Interviewer: How does a small protein hold on to a site of exposed strand edges and greasy side chains, bordered by charged loops? The target is the DNA repair nuclease APEX1.

Target sequence: DAALRSFLARLDARKPVALCGDLNVAHGEIDLRHPRANRRSPGFTAEERQGFDELLDSGFLDSFRHLYPAVPYAYTFWTYLGGARARNVGWRLDYFVISRRLEGALCDSKIRSKVLGSDHCPITLYLAL

Starting minibinder: VIPAEEADRLFRPYGLRVEAVEIDGRPGLKLTFLKTPDTRSDILAVVVIVEGSDRPVIPVPAN

Folding the sequences together gives this model.
């Protein structure tokens, strides 16, 4: 949110930043299986998506979506209920959000969807130093 | 500036693994994040170590 954006902008001014974690928001419609049904659901509200837009607009990239702007059905979270993972009914909630100035160092951003053991799967960022 | 190995130990409770790797013959960094129930924070800020200047950022707790 606003405090986090201000903190990250201060850090970015001194040195490049890679933010990682569960941001608990699917940024675009491509980032969840059922966007229309979830327009008011936590994790896909207009307010949450706008907050993510503002983060990126402050000087950051969504590393995965930057590299793969049109690849659908790529998610990091599936509820345990209803066999959602087997049917790939999921949400992309985990991100590597990086300083825009790291664009040149960005080699890949991957979702490890085959790795089991959690309702989230691992994500991996590769940066060339 | 800290080595990737020290960063890996520091950030492991936050669900982040840090590995020094080689990418096309160049030094690189591989970051892997997995959220589990045991993860202390949902969000982690990590300063990328760029030759000669960067320090890791201490994780900011979620929200």
């Amino acid at each position: 949110d606003a405090a986090l954006r201000s903190f990250l902008a201060r850090l970015d001014a001194r040195k490049p930043v890679a933010l990682c974690g569960d941001l608990n928001v699917a940024h675009g419609e491509i980032d969840l299986r059922h966007p229309r049904a979830n327009r008011r659901s936590p994790g896909f509200t207009a307010e949450e998506r706008q907050g993510f837009d503002e983060l990126l607009d402050s000087g950051f990239l969504d590393s995965f979506r930057h590299l793969y702007p049109a690849v659908p059905y790529a998610y990091t979270f599936w509820t345990y209920l209803g066999g959602a993972r087997a049917r790939n009914v999921g949400w992309r909630l985990d991100y590597f959000v990086i300083s825009r100035r790291l664009e040149g160092a960005l080699c890949d951003s991957k979702i490890r969807s085959k790795v089991l053991g959690s309702d989230h799967c691992p994500i991996t960022l590769y940066l060339a130093l | 500036v800290i080595p990737a190995e020290e960063a890996d130990r520091l950030f492991r409770p936050y669900g982040l693994r840090v590995e020094a790797v080689e990418i096309d013959g160049r030094p690189g960094l591989k970051l892997t994040f997995l959220k589990t129930p045991d993860t202390r924070s949902d969000i982690l800020a990590v300063v990328v170590i760029v030759e000669g200047s960067d320090r890791p950022v201490i994780p900011v707790p979620a929200n």

Designer: The starting binder lays its second and third strands alongside target strands through backbone hydrogen bonds. Every structure and outcome here is computed, with no experimental confirmation. Each candidate alters the current lead, and its changes are kept only if it ranks higher.

Interviewer: If Phe33Tyr and Ile49Arg were the only differences in the binder, would binding stay the same?

Designer: Yes, it is predicted to stay about level. Tyr33 keeps the old contacts with target Gly21 and Ile123. Arg49 reaches target Lys15, but brings like charges together.

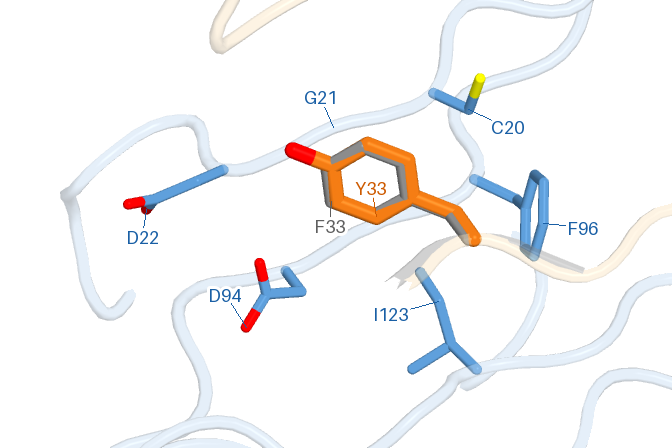
Phe33Tyr is shown near target Gly21 and Ile123, with the old side chain gray, the new orange and target residues blue. Each close-up shows one of several predicted models, with close polar atoms joined by dashes; some don't hold up in repeat predictions, and the text doesn't count them.

Interviewer: Is Lys30Ala with Ile49Gly bad news for binding?

Designer: Neither good nor bad, in the prediction. Ala30 loses contact with target Thr124 but removes a positive charge near target Arg112, perhaps an even trade. Binder position 49 only grazes the target either way.

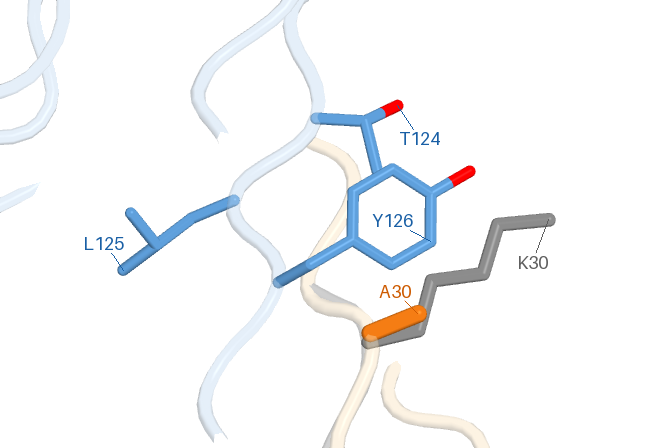
Lys30Ala appears beside target Thr124 and Tyr126.

Interviewer: Can Leu29Met, Ile43Thr and Leu44Phe be regarded as beneficial?

Designer: No, together they are predicted to be inconsequential. Met29 still rests against target Leu129. Thr43 gives up packing against target Leu19 and Leu23, while Phe44 exchanges target Cys20 for Leu4 and Leu19.

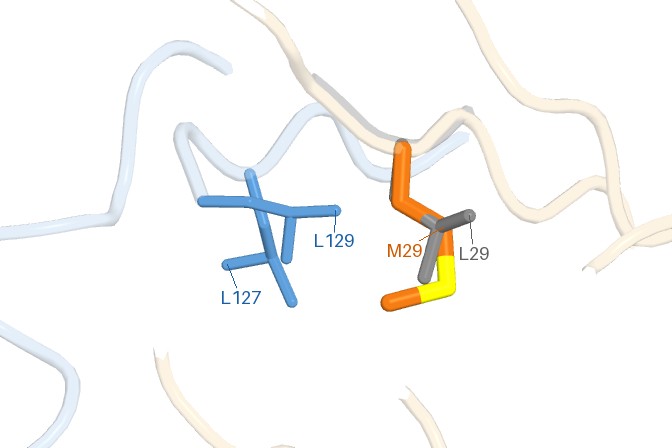
Leu29Met is drawn with target Leu127 and Leu129.

Interviewer: With Gly28Ile and Leu34Arg, would binding remain the same?

Designer: Yes, roughly, as modelled. Ile28 adds packing along target Tyr126 to Ala128. Arg34 leaves target His120 and Cys121 but hydrogen-bonds to the backbone of target Leu116, which may compensate.

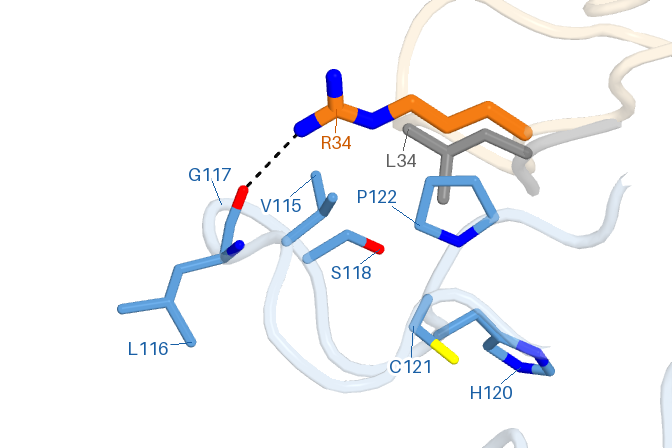
Leu34Arg lies near target Leu116, His120 and Pro122.

Interviewer: Are Leu44Ser and Val57Ala bad news?

Designer: Yes, predicted binding falls. Leu44 packs against target Cys20 and pairs with its backbone, whereas the small, polar serine pairs with target Asp22 instead. Lost packing and a slipped strand may be the cost. Binder position 57 has no stable contact in either form.

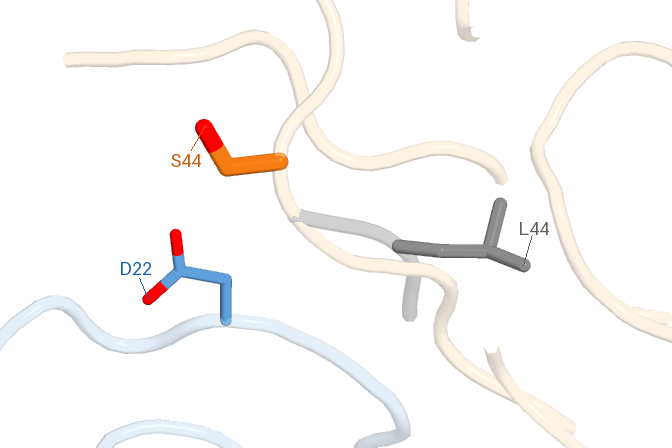
Leu44Ser is shown with target Asp22, the old binder laid onto the new pose.

Interviewer: Do Leu29Val and Asp42Lys benefit engagement of the target?

Designer: No, the prediction hardly moves. Their backbone hydrogen bonds to target Leu127 and Asp22 survive. Lys42 removes a negative charge near that aspartate, yet the pair brings no evident gain, and the starting design remains the current lead.

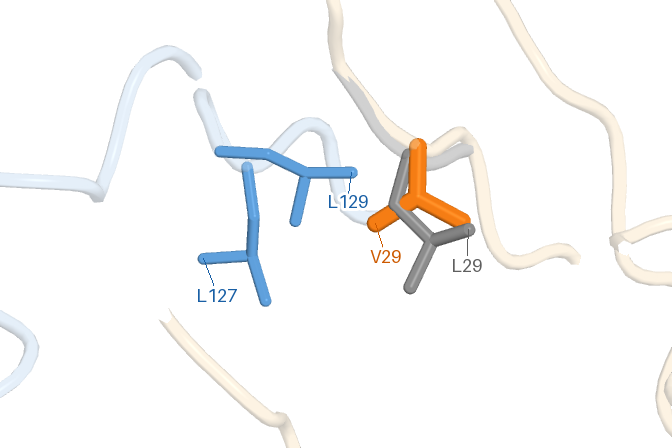
Leu29Val sits beside target Leu127 and Leu129.

Interviewer: If only Ile58Glu and Pro61Val differed, would binding be unchanged?

Designer: No, it is predicted to rise greatly, and this becomes the current lead. Neither position touches the target steadily, before or after, so their contacts don't explain it. Replacing proline frees a backbone NH and might steady the binder's fourth strand. Elsewhere, binder Phe33 gains packing against target Asp22 and Asp94.

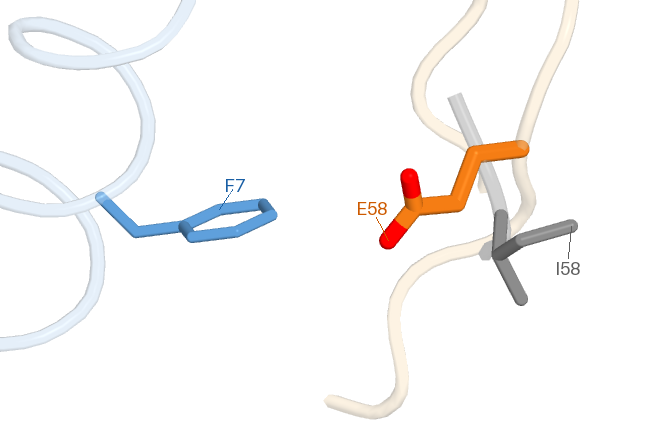
Ile58Glu is drawn with target Phe7.

Interviewer: Is Lys35Asp with Glu58Met bad news?

Designer: Yes, modelled binding weakens. Lys35 forms a salt bridge with target Asp22, while Asp35 puts a negative charge beside target Asp22 and Asp94, so repulsion is a likely cause. Binder position 58 still lacks a lasting contact.

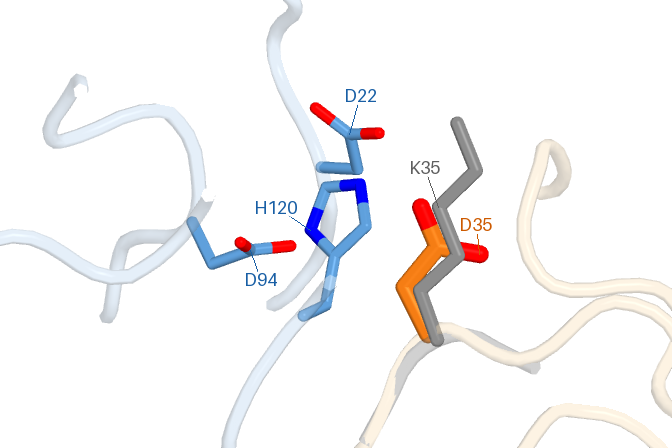
Lys35Asp appears near target Asp22, Asp94 and His120.

Interviewer: Can Phe33Leu, Leu34Ile and Gly52Leu be called beneficial?

Designer: No, they are predicted to be strongly detrimental. Leu33 loses the ring's contacts with target Asp22, Asp94 and Phe96, and Ile34 keeps only target Pro122. Leu52 gains target Pro16 and Leu102, apparently without making up the loss, though no single change can be blamed.

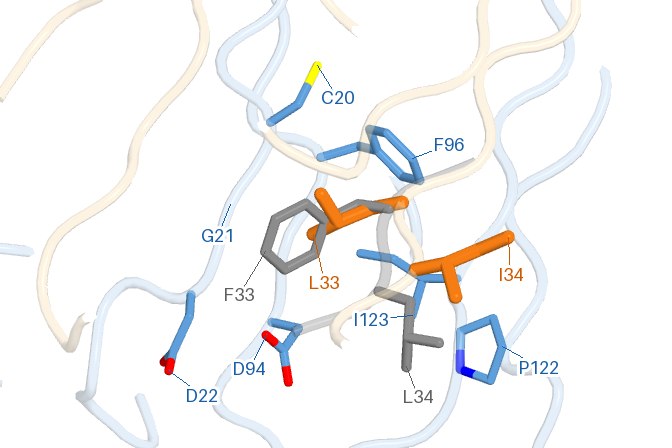
Phe33Leu and Leu34Ile are shown with target Asp22, Asp94, Phe96 and Pro122.

Interviewer: Would Val47Ile and Val61Pro leave binding the same?

Designer: No, it is expected to decrease. Ile47 keeps the backbone bond to target Ala18, and binder position 61 still makes no regular contact, so contacts offer no explanation. The result fits proline disturbing the fourth strand, but doesn't isolate it.

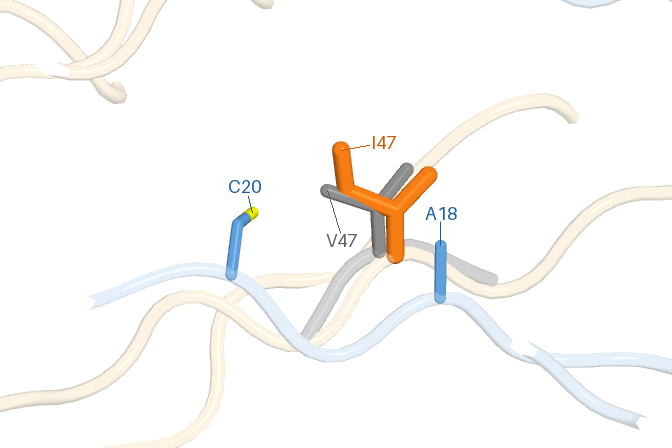
Val47Ile lies beside target Ala18 and Cys20.

Interviewer: Are Leu34Phe and Ser41Asn bad news?

Designer: Yes, very bad for predicted binding. Phe34 retains target Pro122 but loses His120 and Cys121, and binder Phe33 loses target Asp22 and Asp94. The larger ring may fit this loop poorly and displace its neighbour. Binder position 41 has no consistent contact either way.

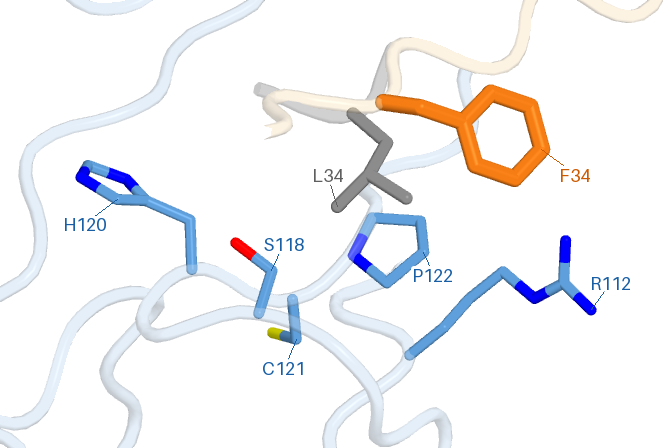
Leu34Phe is drawn with target His120, Cys121 and Pro122.

Interviewer: Can Ser53Asp and Val60Leu be regarded as helpful?

Designer: No, they are detrimental in the prediction. Asp53 loses a faint touch on target Leu129, and Leu60 moves from target Phe7 to Leu4. Binder Phe33 also loses target Asp22, so the cost may be spread across the interface.

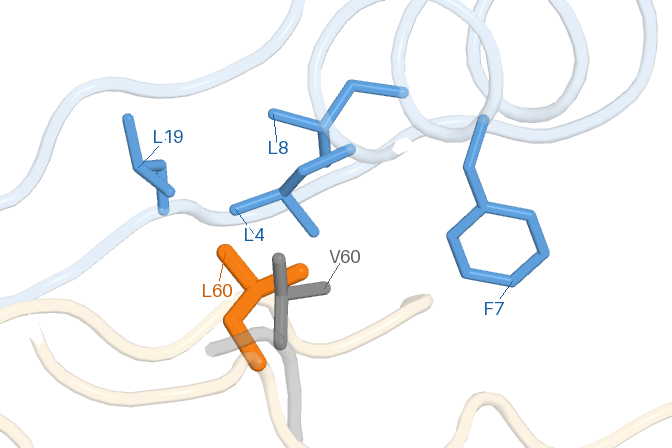
Val60Leu appears near target Leu4 and Phe7.

Interviewer: With Phe33Tyr and Val50Leu, would binding stay level?

Designer: No, it is predicted to increase, and both changes enter the current lead. Val50 only brushes target Lys15, whereas the longer Leu50 reaches the nonpolar target Leu102 and Ala105. Tyr33 gains target Cys20 but loses Asp22, Asp94 and Phe96. Since tyrosine brings no gain in its earlier pairing, leucine may contribute, but neither change is tested alone.

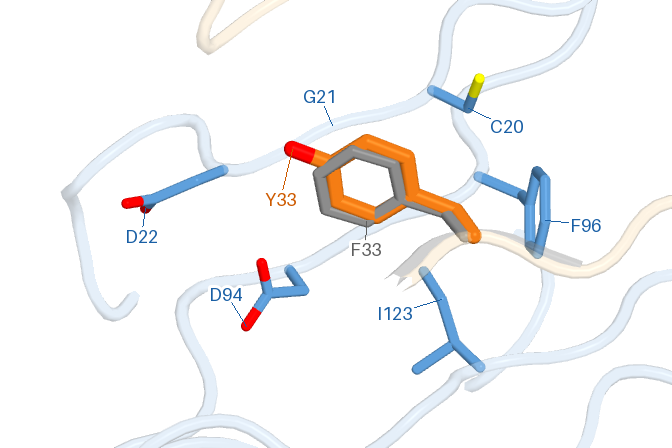
Phe33Tyr is shown with target Cys20, Gly21 and Ile123.

Interviewer: Are Leu44Ile, Val46Tyr and Leu50Ile bad news?

Designer: Yes, computed binding drops sharply. Ile44 loses packing against target Cys20, Ile50 loses target Ala105, and Tyr46 adds bulk without a new contact. Isoleucine branches closer to the backbone than leucine, so it may fill these spaces less well.

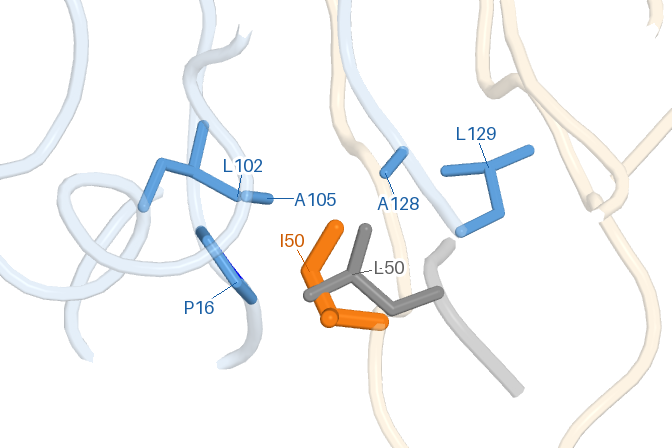
Leu50Ile sits near target Leu102 and Ala105.

Interviewer: Do Pro27Tyr and Tyr33Val benefit engagement?

Designer: No, the predicted harm is large. Tyr27 adds packing against target Leu129, and Val33 even gains target Phe96. However, binder Leu34 loses target His120 and Cys121, and binder Lys35 stops packing against target Asp22. The ring at binder position 33 may help position that loop.

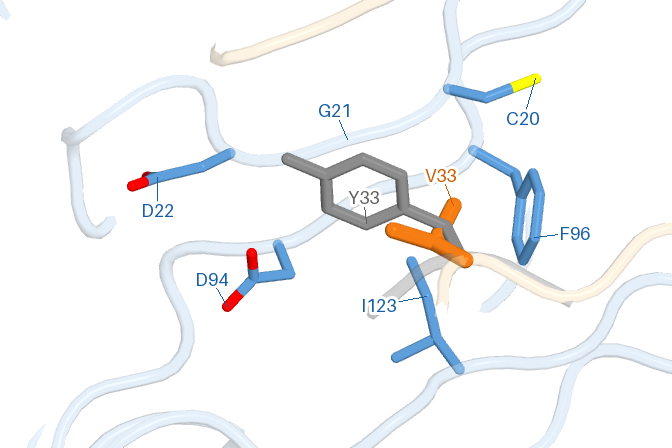
Tyr33Val is drawn with target Gly21, Phe96 and Ile123.

Interviewer: If Leu31Arg and Thr32Tyr were the only differences, would binding hold?

Designer: No, it is predicted to fall steeply. Leu31 nestles against target Phe96 and Leu125, and Thr32 hydrogen-bonds to target Thr124. The candidate cannot be placed reliably, so its contacts are unknown. Burying a charge and losing that hydrogen bond are both plausible costs.

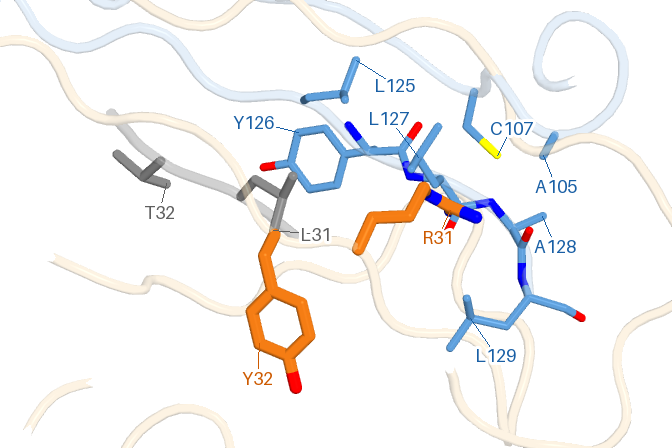
Leu31Arg and Thr32Tyr are laid onto the earlier design's pose, near target Leu125, Tyr126 and Leu127.

Interviewer: Is Pro27Val with Lys35Tyr bad news?

Designer: Yes, modelled binding is far weaker. Val27 keeps the backbone bond to target Leu129. Tyr35 still touches target Asp22 and His120, but loses the salt bridge and the hydrogen bond to target Ser118. As with aspartate here, that suggests the positive charge matters.

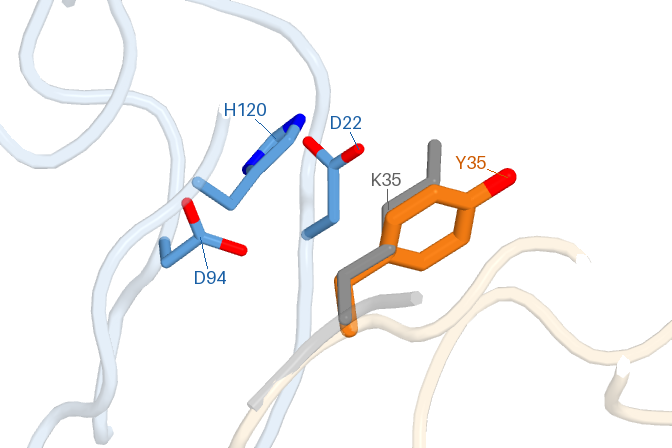
Lys35Tyr appears beside target Asp22, Asp94 and His120.

Interviewer: Can Ala4Val, Val47Ser and Pro59Val be regarded as beneficial?

Designer: Yes, the predicted benefit is large, and this becomes the current lead. Ser47 adds a hydrogen bond to the existing contact with target Lys15. Val4 has no stable contact, and Val59 only grazes target Ala18. The pose shifts, with binder Tyr33 now hydrogen-bonding to the backbone of target Asp22. Removing another proline may help the fourth strand pair with the target, though the three changes can't be separated.

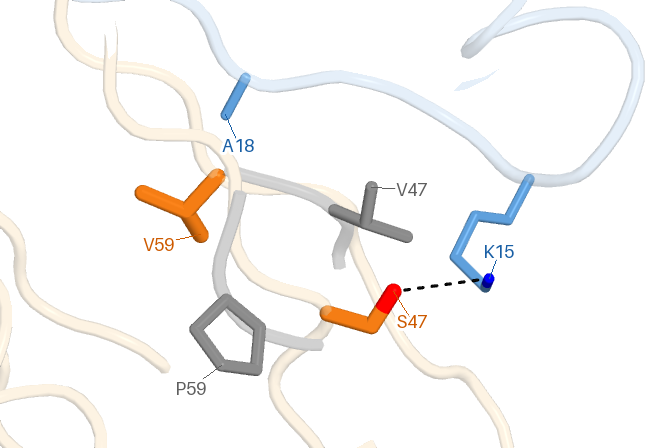
Val47Ser and Pro59Val are shown with target Lys15 and Ala18, the old binder laid onto the new pose.

Interviewer: Which design is best overall?

Designer: That last candidate: VIPVEEADRLFRPYGLRVEAVEIDGRPGLKLTYLKTPDTRSDILAVSVILEGSDRPVEVVVAN

It carries Ala4Val, Phe33Tyr, Val47Ser, Val50Leu, Ile58Glu, Pro59Val and Pro61Val, and ranks far above the start, with a confidently predicted interface. Its fourth strand takes over the backbone pairing with target Pro16, Ala18 and Cys20 from the third, and binder Leu50 now lies against target Leu129.

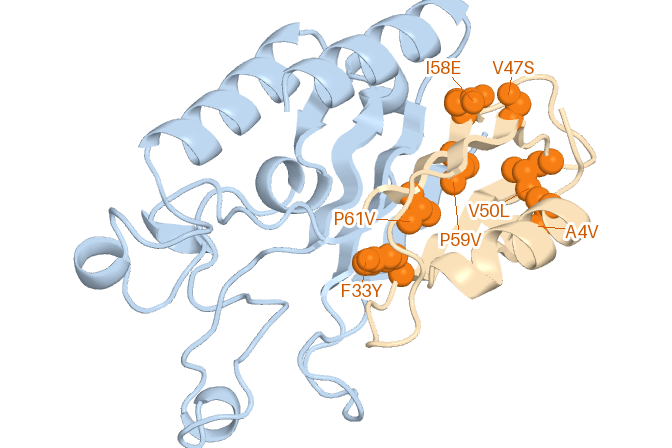
The final complex has the target pale blue and the binder pale orange, with side chains that differ from the start as orange spheres.

Interviewer: So what does this target want from a binder?

Designer: The predictions favor backbone pairing along two strand edges. Binder positions 27, 29, 31 and 33 follow target Ile123 to Leu129, while binder positions 58, 60 and 62 follow target Pro16 to Cys20. On the binder, they favor a nonpolar leucine at 31, a hydrogen-bonding threonine at 32, an aromatic ring at 33, leucine at 34 and a positive lysine at 35 facing target Asp22, plus a valine-rich fourth strand.

They disfavor prolines at 59 and 61, charge at 31 together with bulk at 32, smaller aliphatic residues at 33, isoleucine or phenylalanine at 34, and losing the charge at 35. Because the changes come in groups, each preference remains an inference.